# Mutating a minibinder against a Bacillota transposase

A lone tryptophan sits beside a phenylalanine at one edge of a largely helical site on the target, a transposase IS116/IS110/IS902 C-terminal domain-containing protein from Bacillota. The binder began as a three-helix design of 69 residues. All complexes were computer models, and all binding outcomes were predictions rather than measurements.

Target sequence: MELKLLLTQHQWFQSKLEELETKLDGLLTQIPYVEQVLAIKGVGRDTVAGFLAEVGDISQYRHPKQITKLAGLNLKTNSSGTHNGQTKITKRGRKRLRALLFRVIMPLVSKNTAFRALHQYYTKRSVNPLKKMQSLIALCNKLIRILFGILKKGHEFREEKMLQDIPRMAELPQAA

Starting binder: DDDDDDDDDDDEDKRLEEEFQRDVRELYGTDEGRGDKLLNIYKFFPSQGFPDVSEEDIELIKILLAMVQ

Each trial mutated the best binder so far, called the reference, and was judged against it.

## Trial 1: Tyr28 to Phe and Asp36 to Gln

The predicted effect of Tyr28 to Phe with Asp36 to Gln was positive. In helix 1, the ring lost its hydroxyl, stayed against target Leu100 and Arg103, and added Ala99. In helix 2, Gln36 still touched target Arg96 but gave up the aspartate's salt bridge. A less polar ring may have suited the alanine and leucine, though neither mutation was tested alone. Both entered the reference.

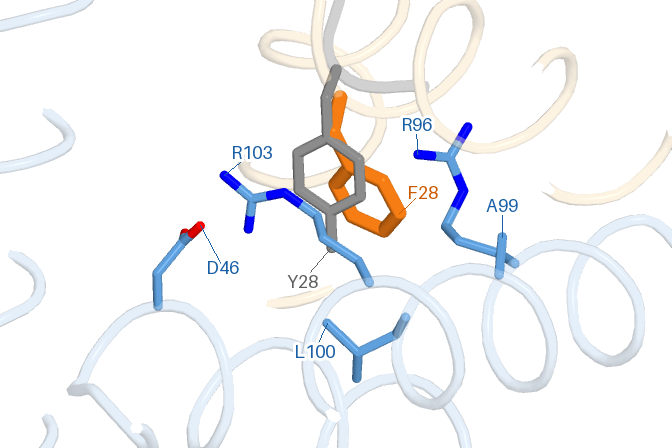
Tyr28 to Phe, with the old side chain gray, the new one orange, and target residues including Ala99, Leu100 and Arg103 blue. Here and below, any dashes link polar atoms that lie close in one sampled model; the text counts only contacts that most of the models share.

## Trial 2: Phe44 to Tyr

Phe44 to Tyr was expected to make little difference and was not kept. This helix 2 ring still met target Leu52 and Gly56 but left Ala53, suggesting room for a hydroxyl without any reward for it.

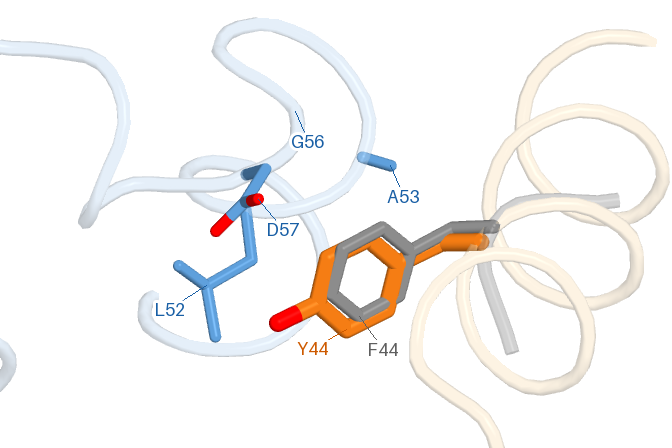
Phe44 to Tyr beside target Leu52, Ala53, Gly56 and Asp57.

## Trial 3: Phe45 to Asn

Phe45 to Asn was expected to hurt, so the reference stood. The helix 2 phenylalanine had rested on target Leu27, Leu28 and Ile31, whereas asparagine found no lasting partner. It was probably too short and polar for this hydrophobic patch.

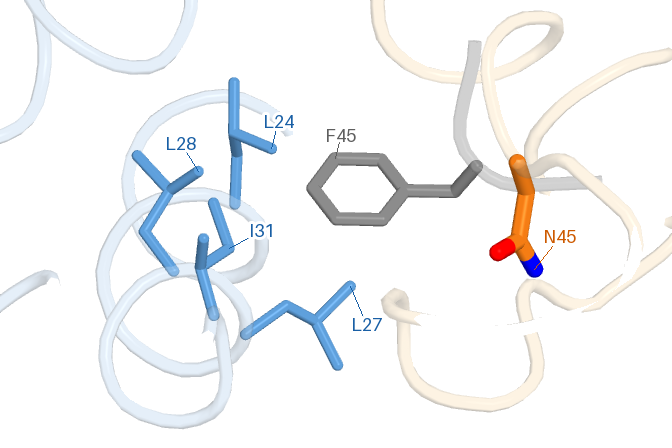
Phe45 to Asn near target Leu24, Leu27, Leu28 and Ile31.

## Trial 4: Asp52 to Gly

Asp52 to Gly had a positive predicted effect and joined the reference. The aspartate, in the loop between helices 2 and 3, had hydrogen-bonded to target Gln30. Glycine instead bonded through its backbone to target Lys23, while the backbone of binder Pro51 took over Gln30. Binder Tyr42 also reached target Lys23. Glycine's conformational freedom may have let the loop settle more favorably.

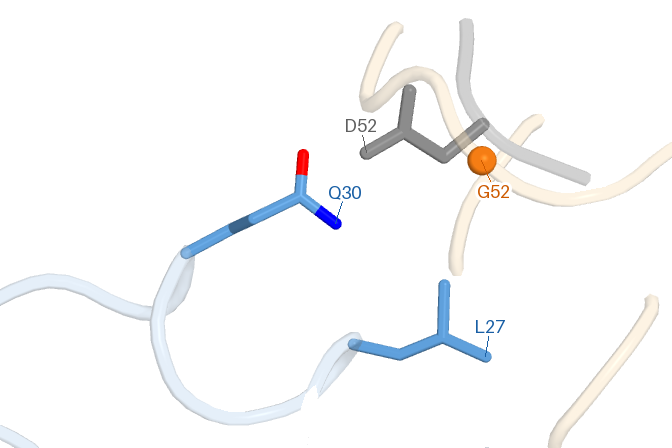
Asp52 to Gly with target Leu27 and Gln30.

## Trial 5: Asn40 to His

For Asn40 to His, the predicted effect was neutral, and asparagine stayed. Histidine preserved the hydrogen bond from helix 2 to target Glu54 and reached target Arg96. However, binder Leu27 lost its hydrogen bond to that arginine and binder Gln36 its contact, perhaps cancelling any gain.

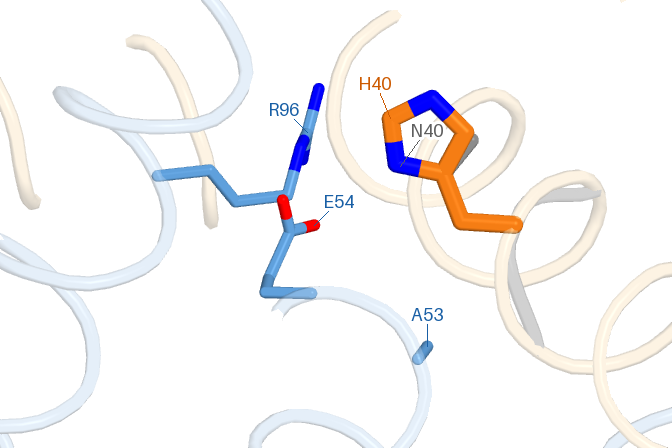
Asn40 to His among target Ala53, Glu54 and Arg96.

## Trial 6: Leu27 to Phe

Leu27 to Phe was expected neither to help nor to hurt, and was set aside. Like leucine, the ring in helix 1 lay against target Lys95 and Arg96. It added target Ala99 but lost the backbone hydrogen bond to Arg96, apparently an even trade.

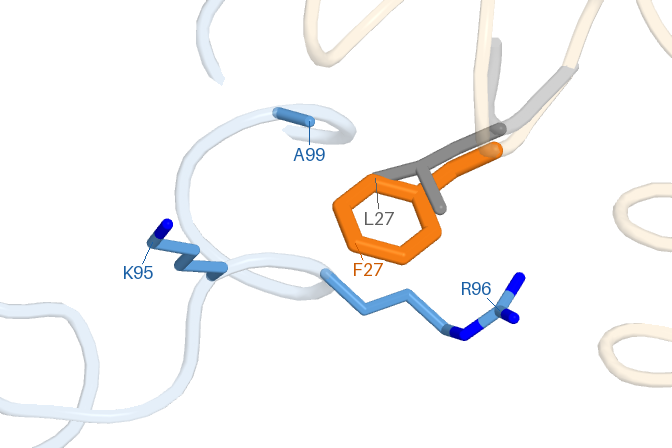
Leu27 to Phe beside target Lys95, Arg96 and Ala99.

## Trial 7: Leu27 to Phe and Phe44 to Tyr

Combining Leu27 to Phe with Phe44 to Tyr had a strongly negative predicted effect, and the pair was dropped. Phe27 lacked the hydrogen bond to target Arg96, and Tyr44 exchanged target Ile31 and Ala53 for Asp57. Binder Tyr42 also lost its bond to the backbone of target Leu20. Each mutation had been neutral alone, although Tyr44 was tested on an earlier reference. Tolerated changes cannot be assumed to combine safely.

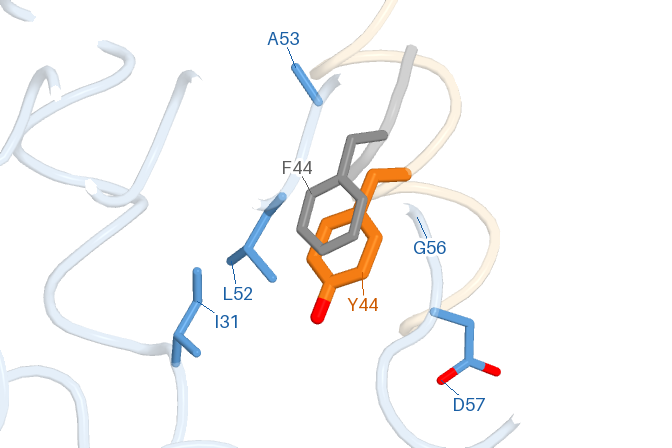
Phe44 to Tyr with target Ile31, Leu52, Ala53, Gly56 and Asp57.

## Trial 8: Tyr42 to Trp

Tyr42 to Trp was expected to hurt badly and was rejected. Both helix 2 rings touched target Leu20, Lys23, Leu24 and Leu27, but only tyrosine hydrogen-bonded to the Leu20 backbone. Distant contacts with target Phe13 and Arg96 changed too, suggesting that the bulkier ring shifted the binder.

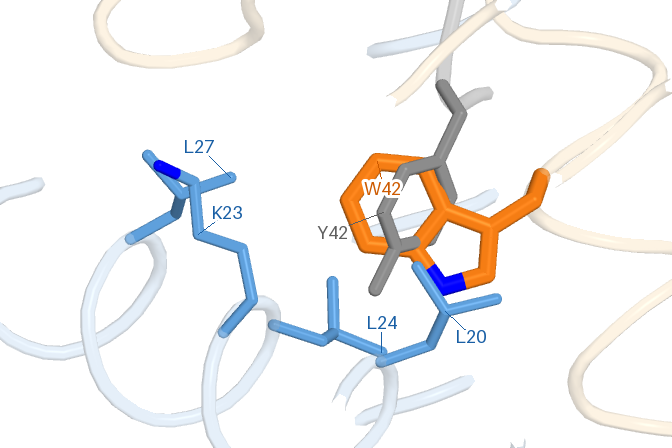
Tyr42 to Trp near target Leu20, Lys23, Leu24 and Leu27, with the old binder laid onto the new pose.

## Trial 9: Leu64 to Lys

The predicted effect of Leu64 to Lys was strongly negative, so leucine remained. From helix 3 it had nestled among target Trp12, Phe13, Lys16 and Leu17, of which lysine retained only Phe13. A positive charge probably fitted poorly in a greasy patch already bordered by a lysine.

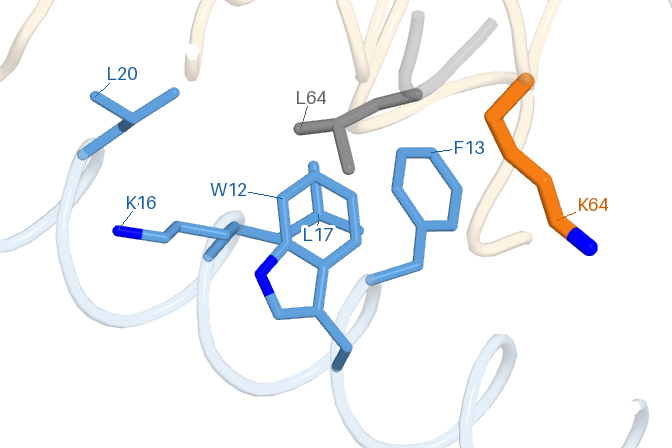
Leu64 to Lys among target Trp12, Phe13, Lys16, Leu17 and Leu20.

## Trial 10: Ile61 to Gly

Ile61 to Gly left the prediction about the same and was not adopted. Removing this helix 3 side chain nearly erased its contact with target Leu20. Other binder residues also covered that leucine, which may explain the tolerance.

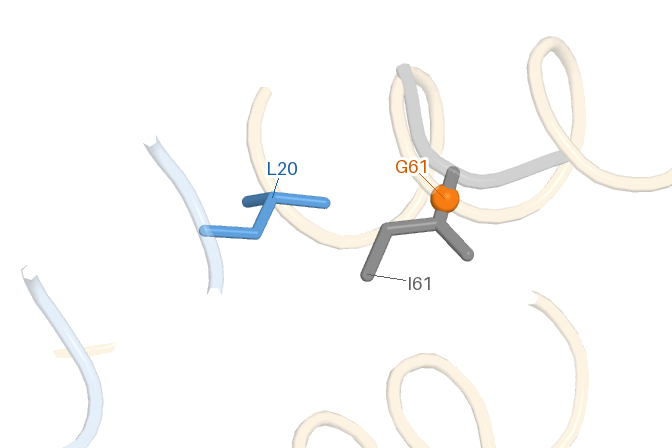
Ile61 to Gly opposite target Leu20.

## Trial 11: Tyr42 to Ile

Tyr42 to Ile had a large negative predicted effect and was discarded. Isoleucine held none of tyrosine's contacts with target Leu20, Lys23, Leu24 and Leu27. Taken with the tryptophan result, this suggested that the position needed tyrosine's particular reach, its hydroxyl, or both.

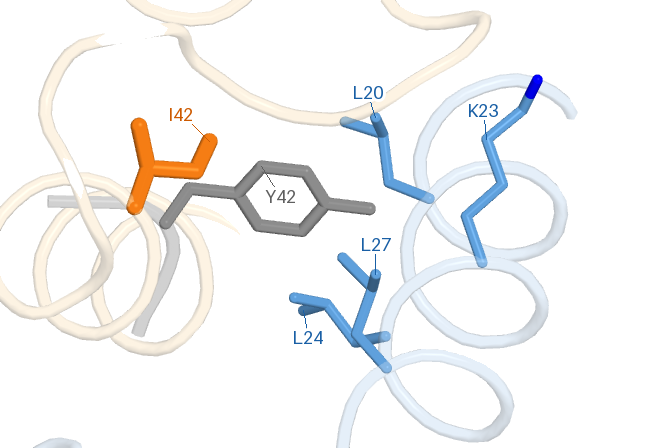
Tyr42 to Ile facing target Leu20, Lys23, Leu24 and Leu27.

## Trial 12: Asp31 to Pro

Little change was expected from Asp31 to Pro, and the reference stood. Early in helix 2, aspartate had touched target Phe13 and hydrogen-bonded to Gln14, while proline did neither. Those contacts may have been dispensable, and proline is often tolerated near the start of a helix.

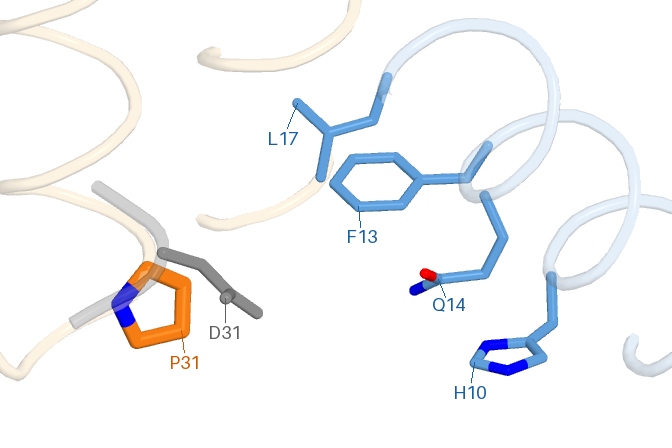
Asp31 to Pro near target His10, Phe13, Gln14 and Leu17.

## Trial 13: Leu38 to Asn and Phe50 to Met

Together, Leu38 to Asn and Phe50 to Met were expected to hurt greatly, and neither was kept. Leu38 in helix 2 had met target Leu20, Glu21 and Leu24, and Phe50 in the loop had covered target Gln30 and Ile31. The variant could not be placed reliably, so lost hydrophobic packing was only a plausible cause.

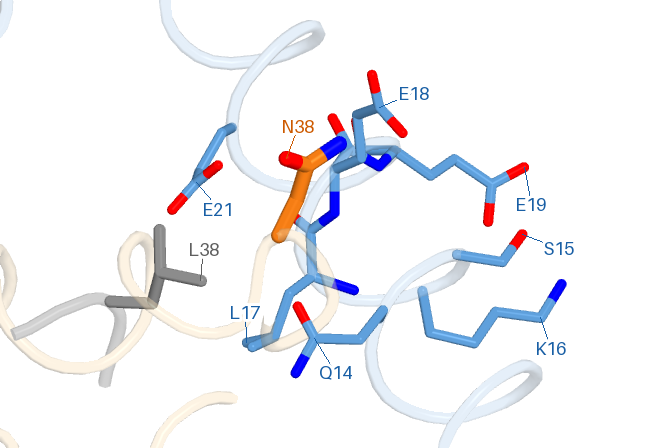
Leu38 to Asn near target Gln14, Leu17 and Glu21, with the variant laid onto the earlier design's pose.

## Trial 14: Lys37 to Leu and Phe44 to Tyr

Lys37 to Leu with Phe44 to Tyr had a neutral predicted effect, leaving the reference unchanged. In helix 2, leucine gave up a salt bridge to target Asp46 and only grazed Gly50 and Arg96. Tyr44 held target Leu52, Ala53 and Gly56 but lost Ile31. The salt bridge appeared expendable, at least in this pairing.

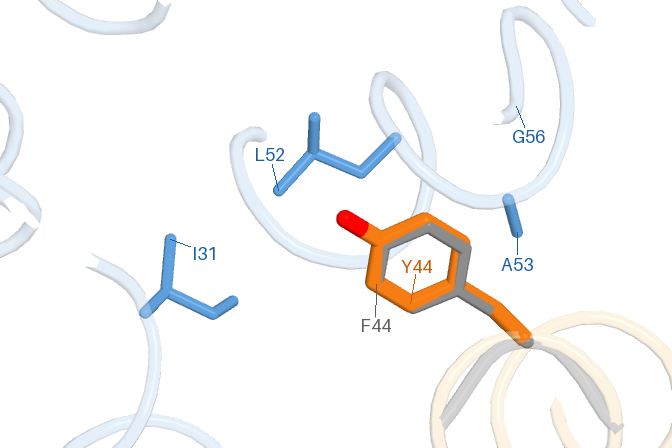
Phe44 to Tyr beside target Ile31, Leu52, Ala53 and Gly56.

## Trial 15: Phe20 to Ile and Arg34 to Thr

The predicted effect of Phe20 to Ile with Arg34 to Thr was sharply negative, and both were dropped. Phe20 in helix 1 had sat among target Leu73, Arg98, Phe102 and Met133. Arg34 in helix 2 had made a hydrogen bond to target Gln14 and a salt bridge to Glu21. Shorter side chains may have fallen short of these partners, but the modelled placement was too uncertain to tell.

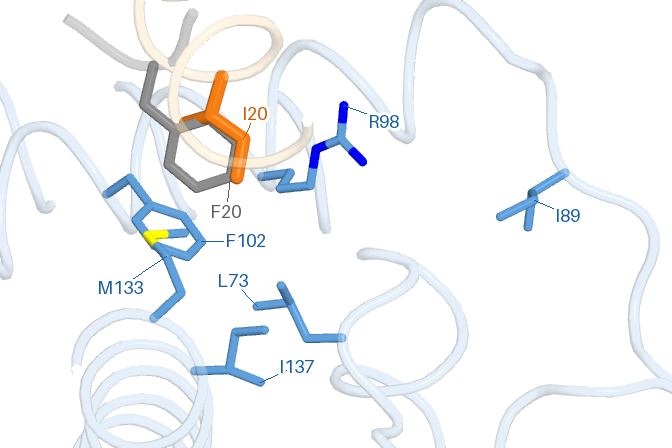
Phe20 to Ile with target residues including Leu73, Arg98, Phe102 and Met133.

## Trial 16: Phe28 to Glu and Gly52 to Trp

Phe28 to Glu plus Gly52 to Trp was expected to hurt and went no further. Glu28 gained a salt bridge with target Arg103 but left Ala99 and Leu100. Trp52 found no stable contact, and the loop's backbone bonds to target Lys23 and Gln30 vanished. Either loss could have outweighed the new charge pair.

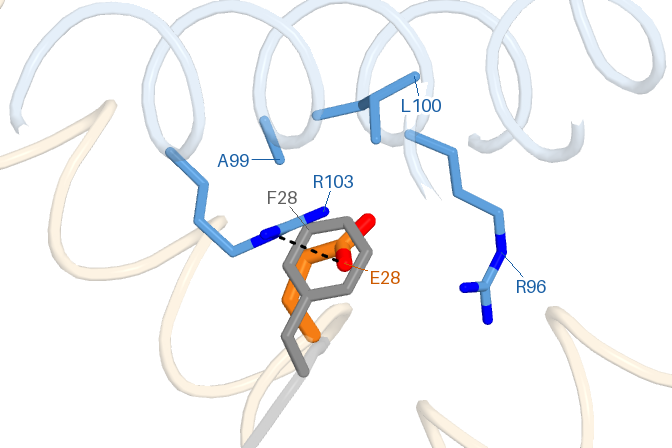
Phe28 to Glu among target Arg96, Ala99, Leu100 and Arg103.

## Trial 17: Gly52 to Phe and Leu60 to Ile

Gly52 to Phe with Leu60 to Ile was expected to hurt severely and was rejected. Phe52 merely brushed target Leu27, and both loop hydrogen bonds disappeared again. In helix 3, Leu60 had contacted target Trp12, Lys16 and Leu20, whereas isoleucine scarcely reached Leu20. A stiffer loop and branching nearer the helix backbone may both have contributed.

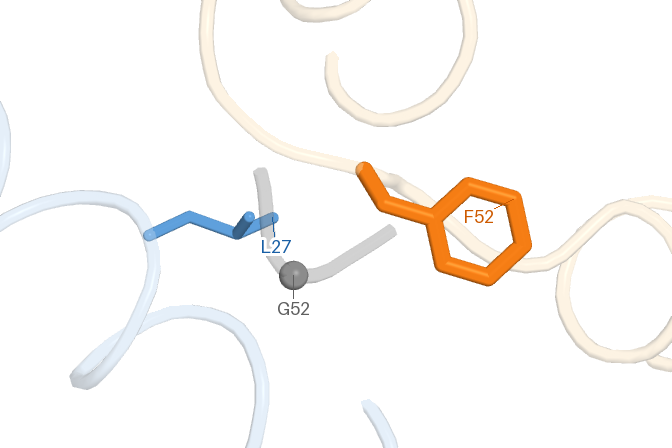
Gly52 to Phe near target Leu27.

## Trial 18: Leu27 to Tyr and Leu60 to Pro

For Leu27 to Tyr with Leu60 to Pro, the predicted effect was negative, so the reference held. Tyr27 stayed against target Lys95 and Arg96 without the backbone hydrogen bond. Pro60 lost leucine's contacts, and binder Leu64 left target Leu17. Proline may have disturbed helix 3, although its effect was not isolated.

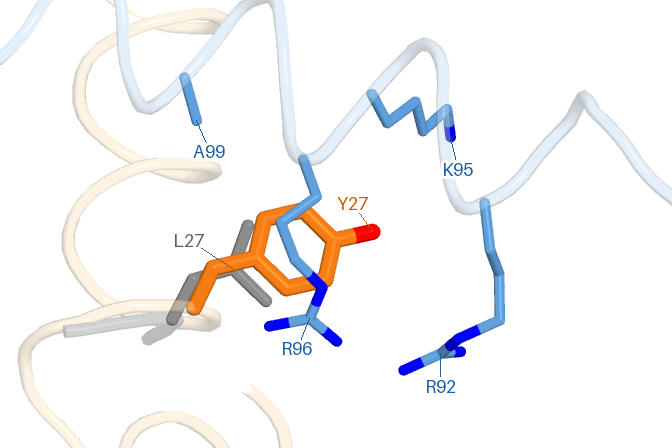
Leu27 to Tyr beside target Arg92, Lys95, Arg96 and Ala99.

## The resulting design: Tyr28 to Phe, Asp36 to Gln and Asp52 to Gly

The best design was the reference established in trial 4. Its three mutations together had a strongly positive predicted effect relative to the start, and its interface was modelled with confidence.

Final binder: DDDDDDDDDDDEDKRLEEEFQRDVRELFGTDEGRGQKLLNIYKFFPSQGFPGVSEEDIELIKILLAMVQ

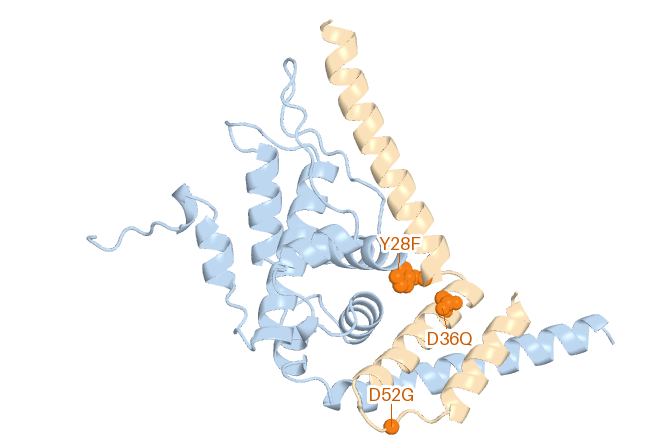
The final complex, with the target pale blue, the binder pale orange, and side chains that differ from the start as orange spheres.

## What this target wants from a binder

The predictions favored hydrophobic coverage of the target from Trp12 to Ile31. The clearest anchors were binder Tyr42, with its hydrogen bond to the target backbone, Phe45 on the aliphatic patch, and Leu64 beside the target's aromatic pair. They also favored glycine at binder position 52, where the loop backbone made hydrogen bonds. Paired mutations gave less direct support to binder Phe20, Phe28, Arg34, Gln36, Leu38, Phe50 and Leu60.

Binder positions 31, 37, 40 and 61 tolerated the substitutions tried, without gain. The models argued against replacing binder Tyr42, putting a small polar residue at 45 or a positive charge at 64, and combining Phe27 with Tyr44. More tentatively, they disfavored bulky rings at 52 and isoleucine or proline at 60.